# Design review: a minibinder for a GGDEF domain-containing protein

The target is a GGDEF domain-containing protein from Micromonosporaceae.

Target sequence: MRKTLVVGLAAAALGAVAGRLSATPTIRVLRRQNDELAEQVRSDRLTGVLSRAGLEQAYSAANGRERFVIVVDLDTFKSVNDEHGHPAGDRVLSALGARLADLASRHHGWAGRLGGDEFALILADCTAAEALQAATYAVAAIVTESRTGPVQVRGSAGVAYAAAATSWSSALTDADIALYHAKQRGTVTLFEPGMTYPQRPAPRRRARDVRATN

Starting binder sequence: SEHERRVNLNGKADTAEEAKAAAVELKKILKEEFKDDPNVVDIGVVVFVSEEDNGYPNIGIASVIIKSEKVLDKLEKILEDNGFGDWVLILL

The two are predicted to dock like this:
Amino acid sequence: MRKTLVVGLAAAALGAVAGRLSATPTIRVLRRQNDELAEQVRSDRLTGVLSRAGLEQAYSAANGRERFVIVVDLDTFKSVNDEHGHPAGDRVLSALGARLADLASRHHGWAGRLGGDEFALILADCTAAEALQAATYAVAAIVTESRTGPVQVRGSAGVAYAAAATSWSSALTDADIALYHAKQRGTVTLFEPGMTYPQRPAPRRRARDVRATN
Amino acid sequence: SEHERRVNLNGKADTAEEAKAAAVELKKILKEEFKDDPNVVDIGVVVFVSEEDNGYPNIGIASVIIKSEKVLDKLEKILEDNGFGDWVLILL
């Protein structure tokens, strides 16, 4: 009789301790790493990824390694907030941030939020094919709940190769041009020389954004 | 708010439907466990859908806004006690 009760209590206690030990070190390590990164680089509070300034700092500190820069934009994100409320929109942004952080860690890179529903990845230690695969995953559907039913959001991504000497501004511009084409023709586009913004003057977005931040 | 943090409780699944069902079940458990706790502000479900052969899994997420890190140990215990022991807790 008492064997069953003792085994049940012992199993529950061992399970709780074992579960705590197996998960607790991971949680503490991730929390400590996030806290240290926030002190060294600027971070986005909603999503936990780097801010625009933090991304630029991380890119510049990479010592001229070859990288891929991926810019991600959520399709119809304004409609999510307008029709389903900001809590639904915030869940989508936070989930995208976490997805991008995971992708970045797999390639010894960084994830950040440029503002609004725009995000970027810096990937090292990958091929063009791997960068395109990561971009495809980055833009895959995110489904969340709302008072009016399920909400599905997809993204588009521009991918740009950045040689060792390529500046952040140049790599980001190339990825943003590719993103523009991704929105017109598909979900993911790799930047190729000769791509431009159709029917527009040379882009000036990054210079204006930096000045406004300062 | 500046004291609010998001915690994502993530689990892999073979299909998006399974990922959603698991996250919805976990949300129900969390709502009951924290129904009178002011340190848990919001609980939502998010699903990462794996499409085509991109090599990434379907992931169900119970996404929770907390006001105090004191609840993290209880979140971890809830995962363990309810068959979600292989789910990962991520503080954002």

All structures and binding outcomes here are computed predictions, not measurements.

## 1. Lys27 to Arg

Changing binder Lys27 to Arg is predicted to weaken binding relative to the starting design, which serves as the first template. From the binder's first helix, lysine forms a salt bridge with target Glu145. Arginine keeps the charge, but the model cannot place this design confidently, so the cause is unclear.

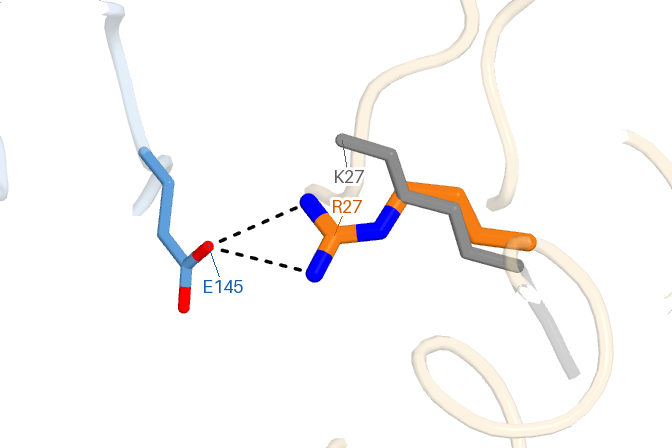
Binder Lys27 to Arg near target Glu145, with the old side chain in gray, the new one in orange and the target's residues in blue. In every panel, a dashed line is a polar contact in that particular model; the text goes by what most predictions agree on, which may be fewer bonds.

## 2. Arg6 to Gln

With Arg6 changed to Gln in the binder's first strand, predicted binding is far weaker. Arginine lies against target Arg91 and Ser94 and hydrogen bonds to the serine. The glutamine design has no reliable pose; a shorter, neutral side chain may be unable to hold this part of the target helix.

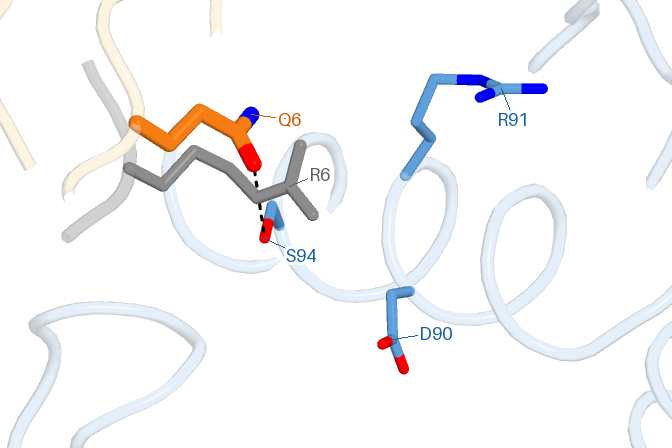
Binder Arg6 to Gln, with target Asp90, Arg91 and Ser94.

## 3. Arg6 to Leu

The design changing binder Arg6 to Leu is predicted to bind worse. Leucine offers nonpolar surface but cannot replace the side-chain hydrogen bond to target Ser94. Without a confident pose, that explanation remains an inference. The template keeps Arg6.

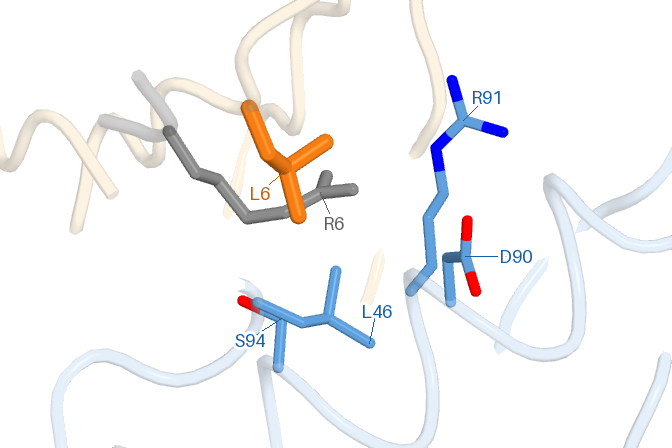
Binder Arg6 to Leu, with target Leu46, Asp90, Arg91 and Ser94.

## 4. Ile90 to Arg

Changing Ile90 to Arg in the binder's fourth strand makes the design more likely to bind, by the model. Isoleucine has no consistent target contact, while arginine just grazes target Ala98. The pose also shifts, and binder Arg6 now rests against target Asp90, so the gain may owe more to repositioning than to the light new contact. This design becomes the template.

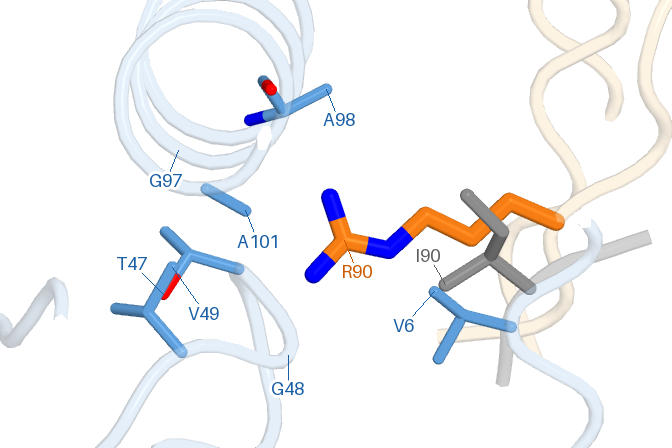
Binder Ile90 to Arg, with target residues including Thr47, Gly48, Ala98 and Ala101.

## 5. Glu76 to Ala

Predicted binding is about the same when binder Glu76 is changed to Ala. Neither residue engages the target consistently from this spot in the second helix. Binder Arg90 gains a hydrogen bond to the backbone of target Gly48, without evident benefit, and the template keeps Glu76.

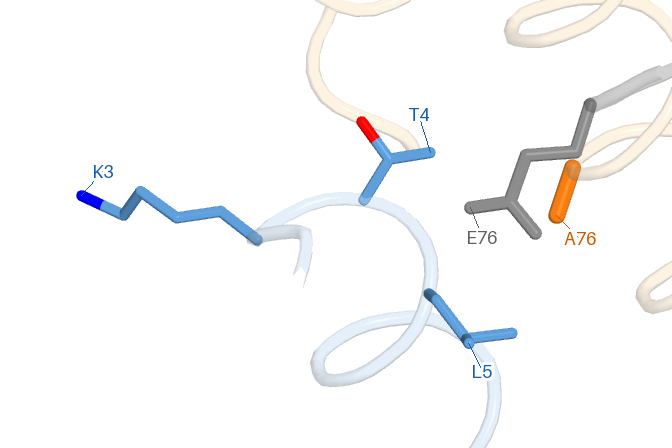
Binder Glu76 to Ala, with target Lys3, Thr4 and Leu5.

## 6. Glu69 to Ile

Changing Glu69 to Ile, also in the binder's second helix, leaves predicted binding essentially unchanged. Neither side chain makes a lasting target contact, which probably explains why trading charge for hydrophobicity matters so little. The change is not kept.

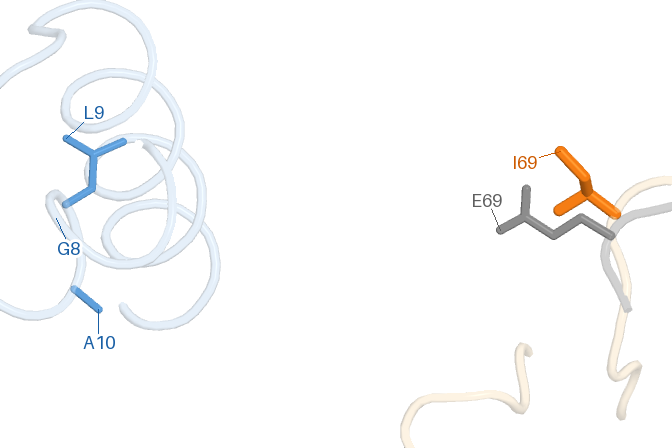
Binder Glu69 to Ile, with target Gly8, Leu9 and Ala10.

## 7. Ser63 to Asn

With Ser63 changed to Asn in the binder's third strand, the design is less likely to bind, by the model. Asparagine keeps serine's contact with target Arg91 and adds a hydrogen bond to target Ser94. However, binder Arg6 leaves target Arg91 and meets target Leu46. The larger residue may crowd Arg6, costing more than the new bond returns. Ser63 stays.

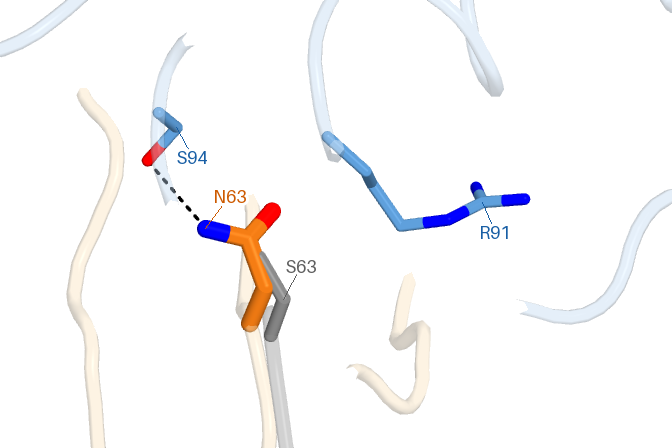
Binder Ser63 to Asn, with target Arg91 and Ser94.

## 8. Tyr56 to Gln

Changing binder Tyr56 to Gln is predicted to weaken binding greatly. Tyrosine reaches from a loop to lie against target Leu103, Arg106 and Tyr137. The model finds no dependable pose with glutamine, which probably lacks the broad surface needed to cover this helical patch. The template is unchanged.

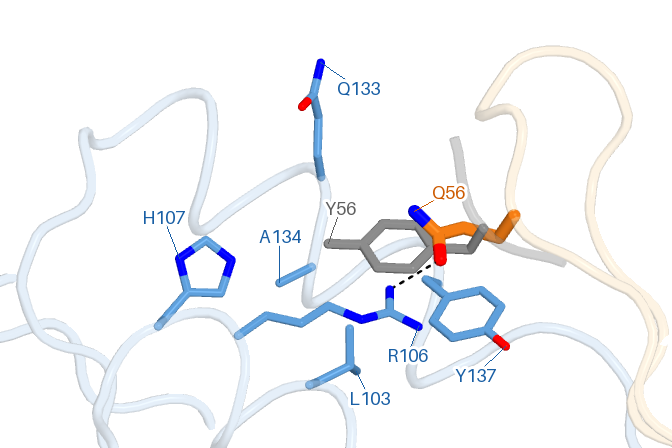
Binder Tyr56 to Gln, with target residues including Leu103, Arg106 and Tyr137.

## 9. Ser50 to Asn

The design changing binder Ser50 to Asn is predicted to bind far better. Serine makes no stable target contact from this loop, whereas the longer asparagine reaches target Tyr137, which binder Tyr56 also touches. Fuller coverage of that ring may explain the gain, which comes despite the loss of the salt bridge between binder Glu51 and target Arg154. Asn50 joins Arg90 in the template.

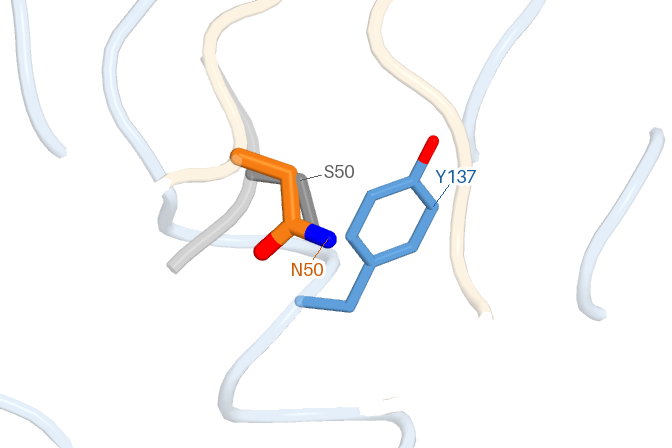
Binder Ser50 to Asn, with target Tyr137.

## 10. Val46 to Lys

When Val46 is changed to Lys in the binder's second strand, predicted binding is much weaker. Valine sits against target Arg91 and Ala95, and its neighbors, binder Val45 and Val47, form backbone hydrogen bonds to target Thr144 and Val143. No trustworthy pose emerges, but a long, positive side chain would plausibly repel Arg91 and disturb this strand pairing. Val46 stays.

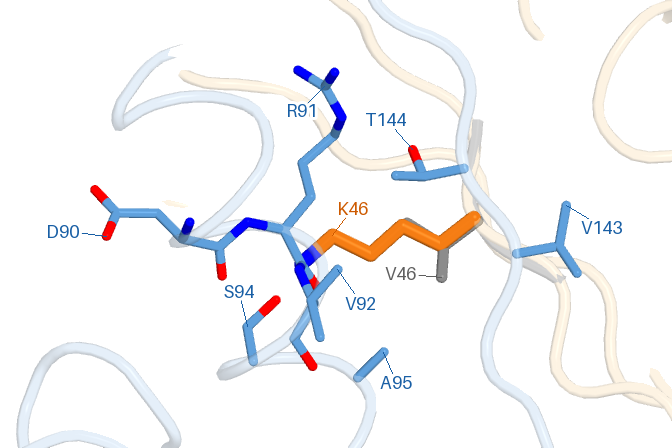
Binder Val46 to Lys, laid onto the template's pose, with target residues including Arg91, Ala95, Val143 and Thr144.

## 11. Asn8 to Leu

Changing Asn8 to Leu in the binder's first strand is predicted to strengthen binding. Asparagine brushes target Ser94 and Ala95; leucine lightly touches Ser94 and Ala98, and may suit these small side chains better. Elsewhere, binder Arg90 gains a salt bridge with target Asp102 and binder Leu92 meets target Ser94, while binder Ile61 loses target Ala95. The benefit may therefore be partly indirect. Leu8 enters the template.

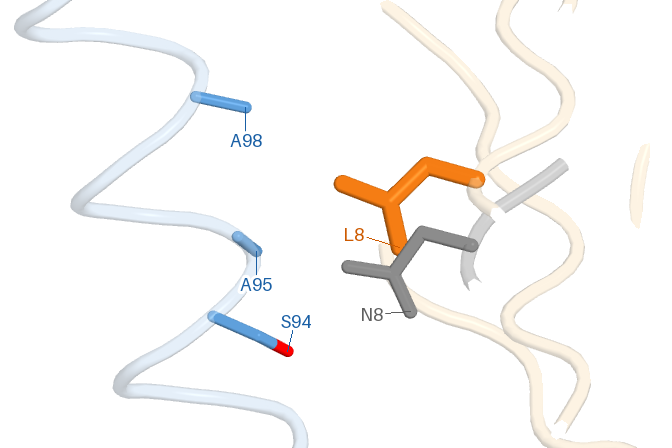
Binder Asn8 to Leu, with target Ser94, Ala95 and Ala98.

## 12. Arg6 to Tyr

With binder Arg6 changed to Tyr, the design is predicted to bind worse. The ring lies against target Leu46, Arg91 and Ser94, but arginine's hydrogen bond to Ser94 is gone, and binder Arg90 loses contact with target Ala98. Together with the glutamine and leucine designs, this suggests that the site favors arginine's combination of reach, charge and hydrogen bonding. Arg6 is retained.

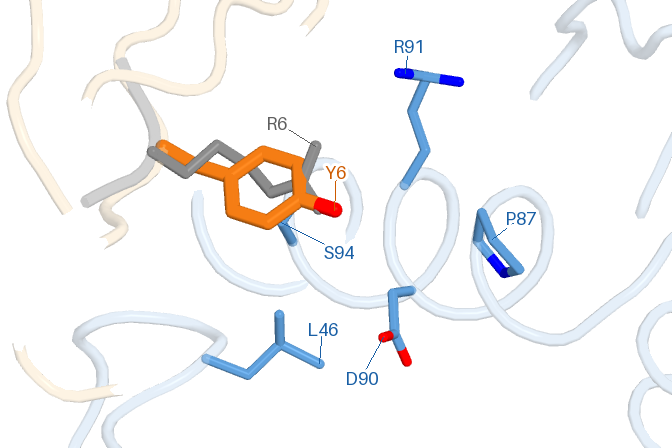
Binder Arg6 to Tyr, with target residues including Leu46, Arg91 and Ser94.

## 13. Tyr56 to Val

Changing binder Tyr56 to Val makes the design less likely to bind, by the model. In this template, tyrosine spans target Leu103, Arg106, Gln133 and Tyr137, while valine reaches only Tyr137. Binder Asn50 loses its contact with that residue, and binder Pro57 its backbone hydrogen bond to it. Binder Val49 also moves its packing from target Ala141 to Val143. Tyr56 appears to brace the surrounding loop, and it stays.

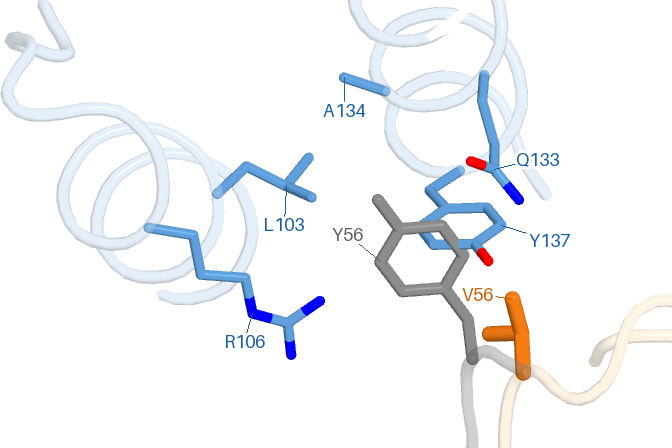
Binder Tyr56 to Val, with target Leu103, Arg106, Gln133, Ala134 and Tyr137.

## 14. Glu2 to Asp

The design changing binder Glu2 to Asp is predicted to bind about as well as the template. Near the chain's start, glutamate only skims target Arg45, and the shorter aspartate has no regular contact. That interaction seems to contribute little, and the change is not kept.

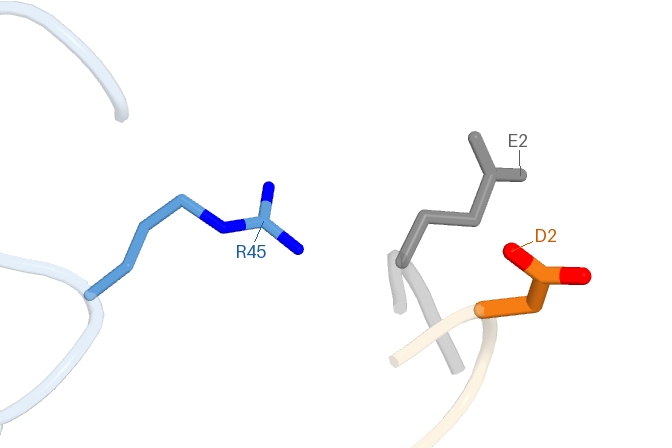
Binder Glu2 to Asp, with target Arg45.

## 15. Glu52 to Arg

Changing binder Glu52 to Arg has little effect on predicted binding. Glutamate grazes target Thr136 from a loop, and arginine rests more fully against it. Neither the added contact nor the reversed charge seems to matter much here, so the template keeps Glu52.

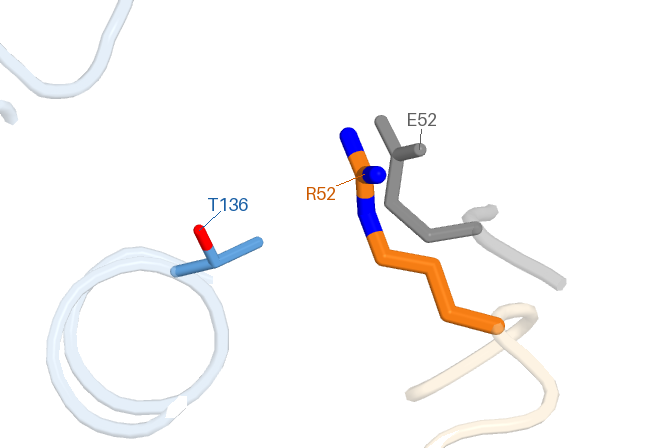
Binder Glu52 to Arg, with target Thr136.

## 16. Phe48 to Leu

With Phe48 changed to Leu in the binder's second strand, predicted binding is stronger. Both residues nestle against target Ala95, Arg99 and Ile142. With leucine, binder Val49 gains a backbone hydrogen bond to target Arg99 and binder Ile61 regains target Ala95, although binder Arg90 loses target Ala98. The smaller side chain may let the sheet settle closer. The change is kept.

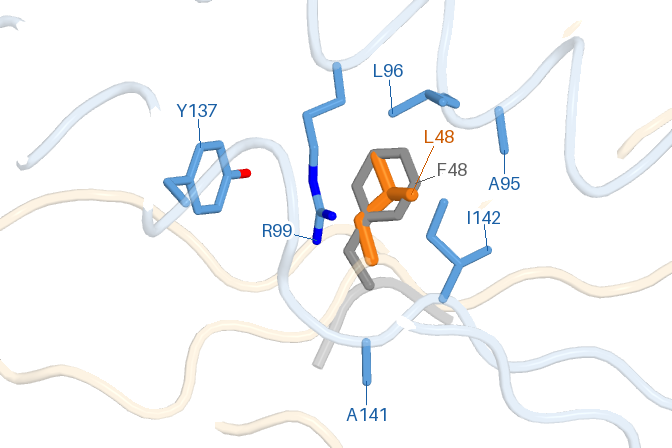
Binder Phe48 to Leu, with target residues including Ala95, Arg99 and Ile142.

## The best design and what the target favors

The best design combines Asn8 to Leu, Phe48 to Leu, Ser50 to Asn and Ile90 to Arg. It is predicted to bind far better than the start, with a confidently modelled interface.

Final binder sequence: SEHERRVLLNGKADTAEEAKAAAVELKKILKEEFKDDPNVVDIGVVVLVNEEDNGYPNIGIASVIIKSEKVLDKLEKILEDNGFGDWVLRLL

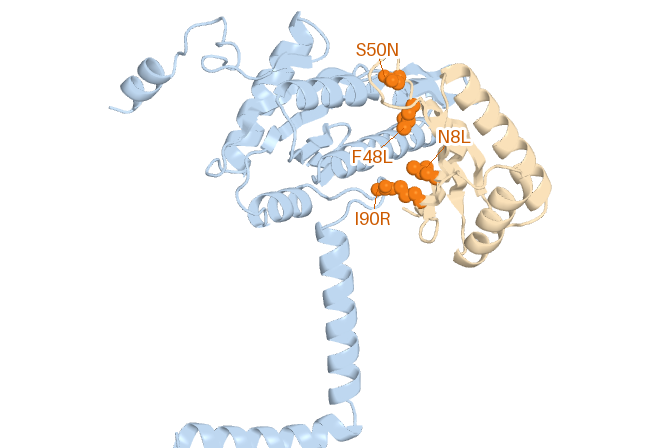
The whole final complex, with the target in pale blue, the binder in pale orange and side chains that differ from the start as orange spheres.

The predictions favor a binder whose backbone, at Val45, Val47 and Val49, hydrogen bonds along target Ala141 to Thr144. Beside this pairing, moderately sized hydrophobic residues, binder Val46, Leu48 and Ile61, suit the target helix around Ala95. The patch around target Tyr137 favors a broad aromatic at binder position 56, supported by Asn50.

Near target Arg91, the favored binder residues are Arg6 and a small Ser63, with Asp42 supplying a salt bridge. Binder Leu8 and Arg90 help despite little lasting contact. In the final model, binder Lys20 and Glu51 also form salt bridges with target Glu145 and Arg154. Binder Arg5 and Lys12 sit near like charges, target Arg45 and Arg106, at an untested cost.

The predictions argue against lysine at binder position 46, smaller nonaromatic residues at 56, asparagine at 63, arginine at 27 and replacing Arg6. The changes tried at binder positions 2, 52, 69 and 76 make little predicted difference.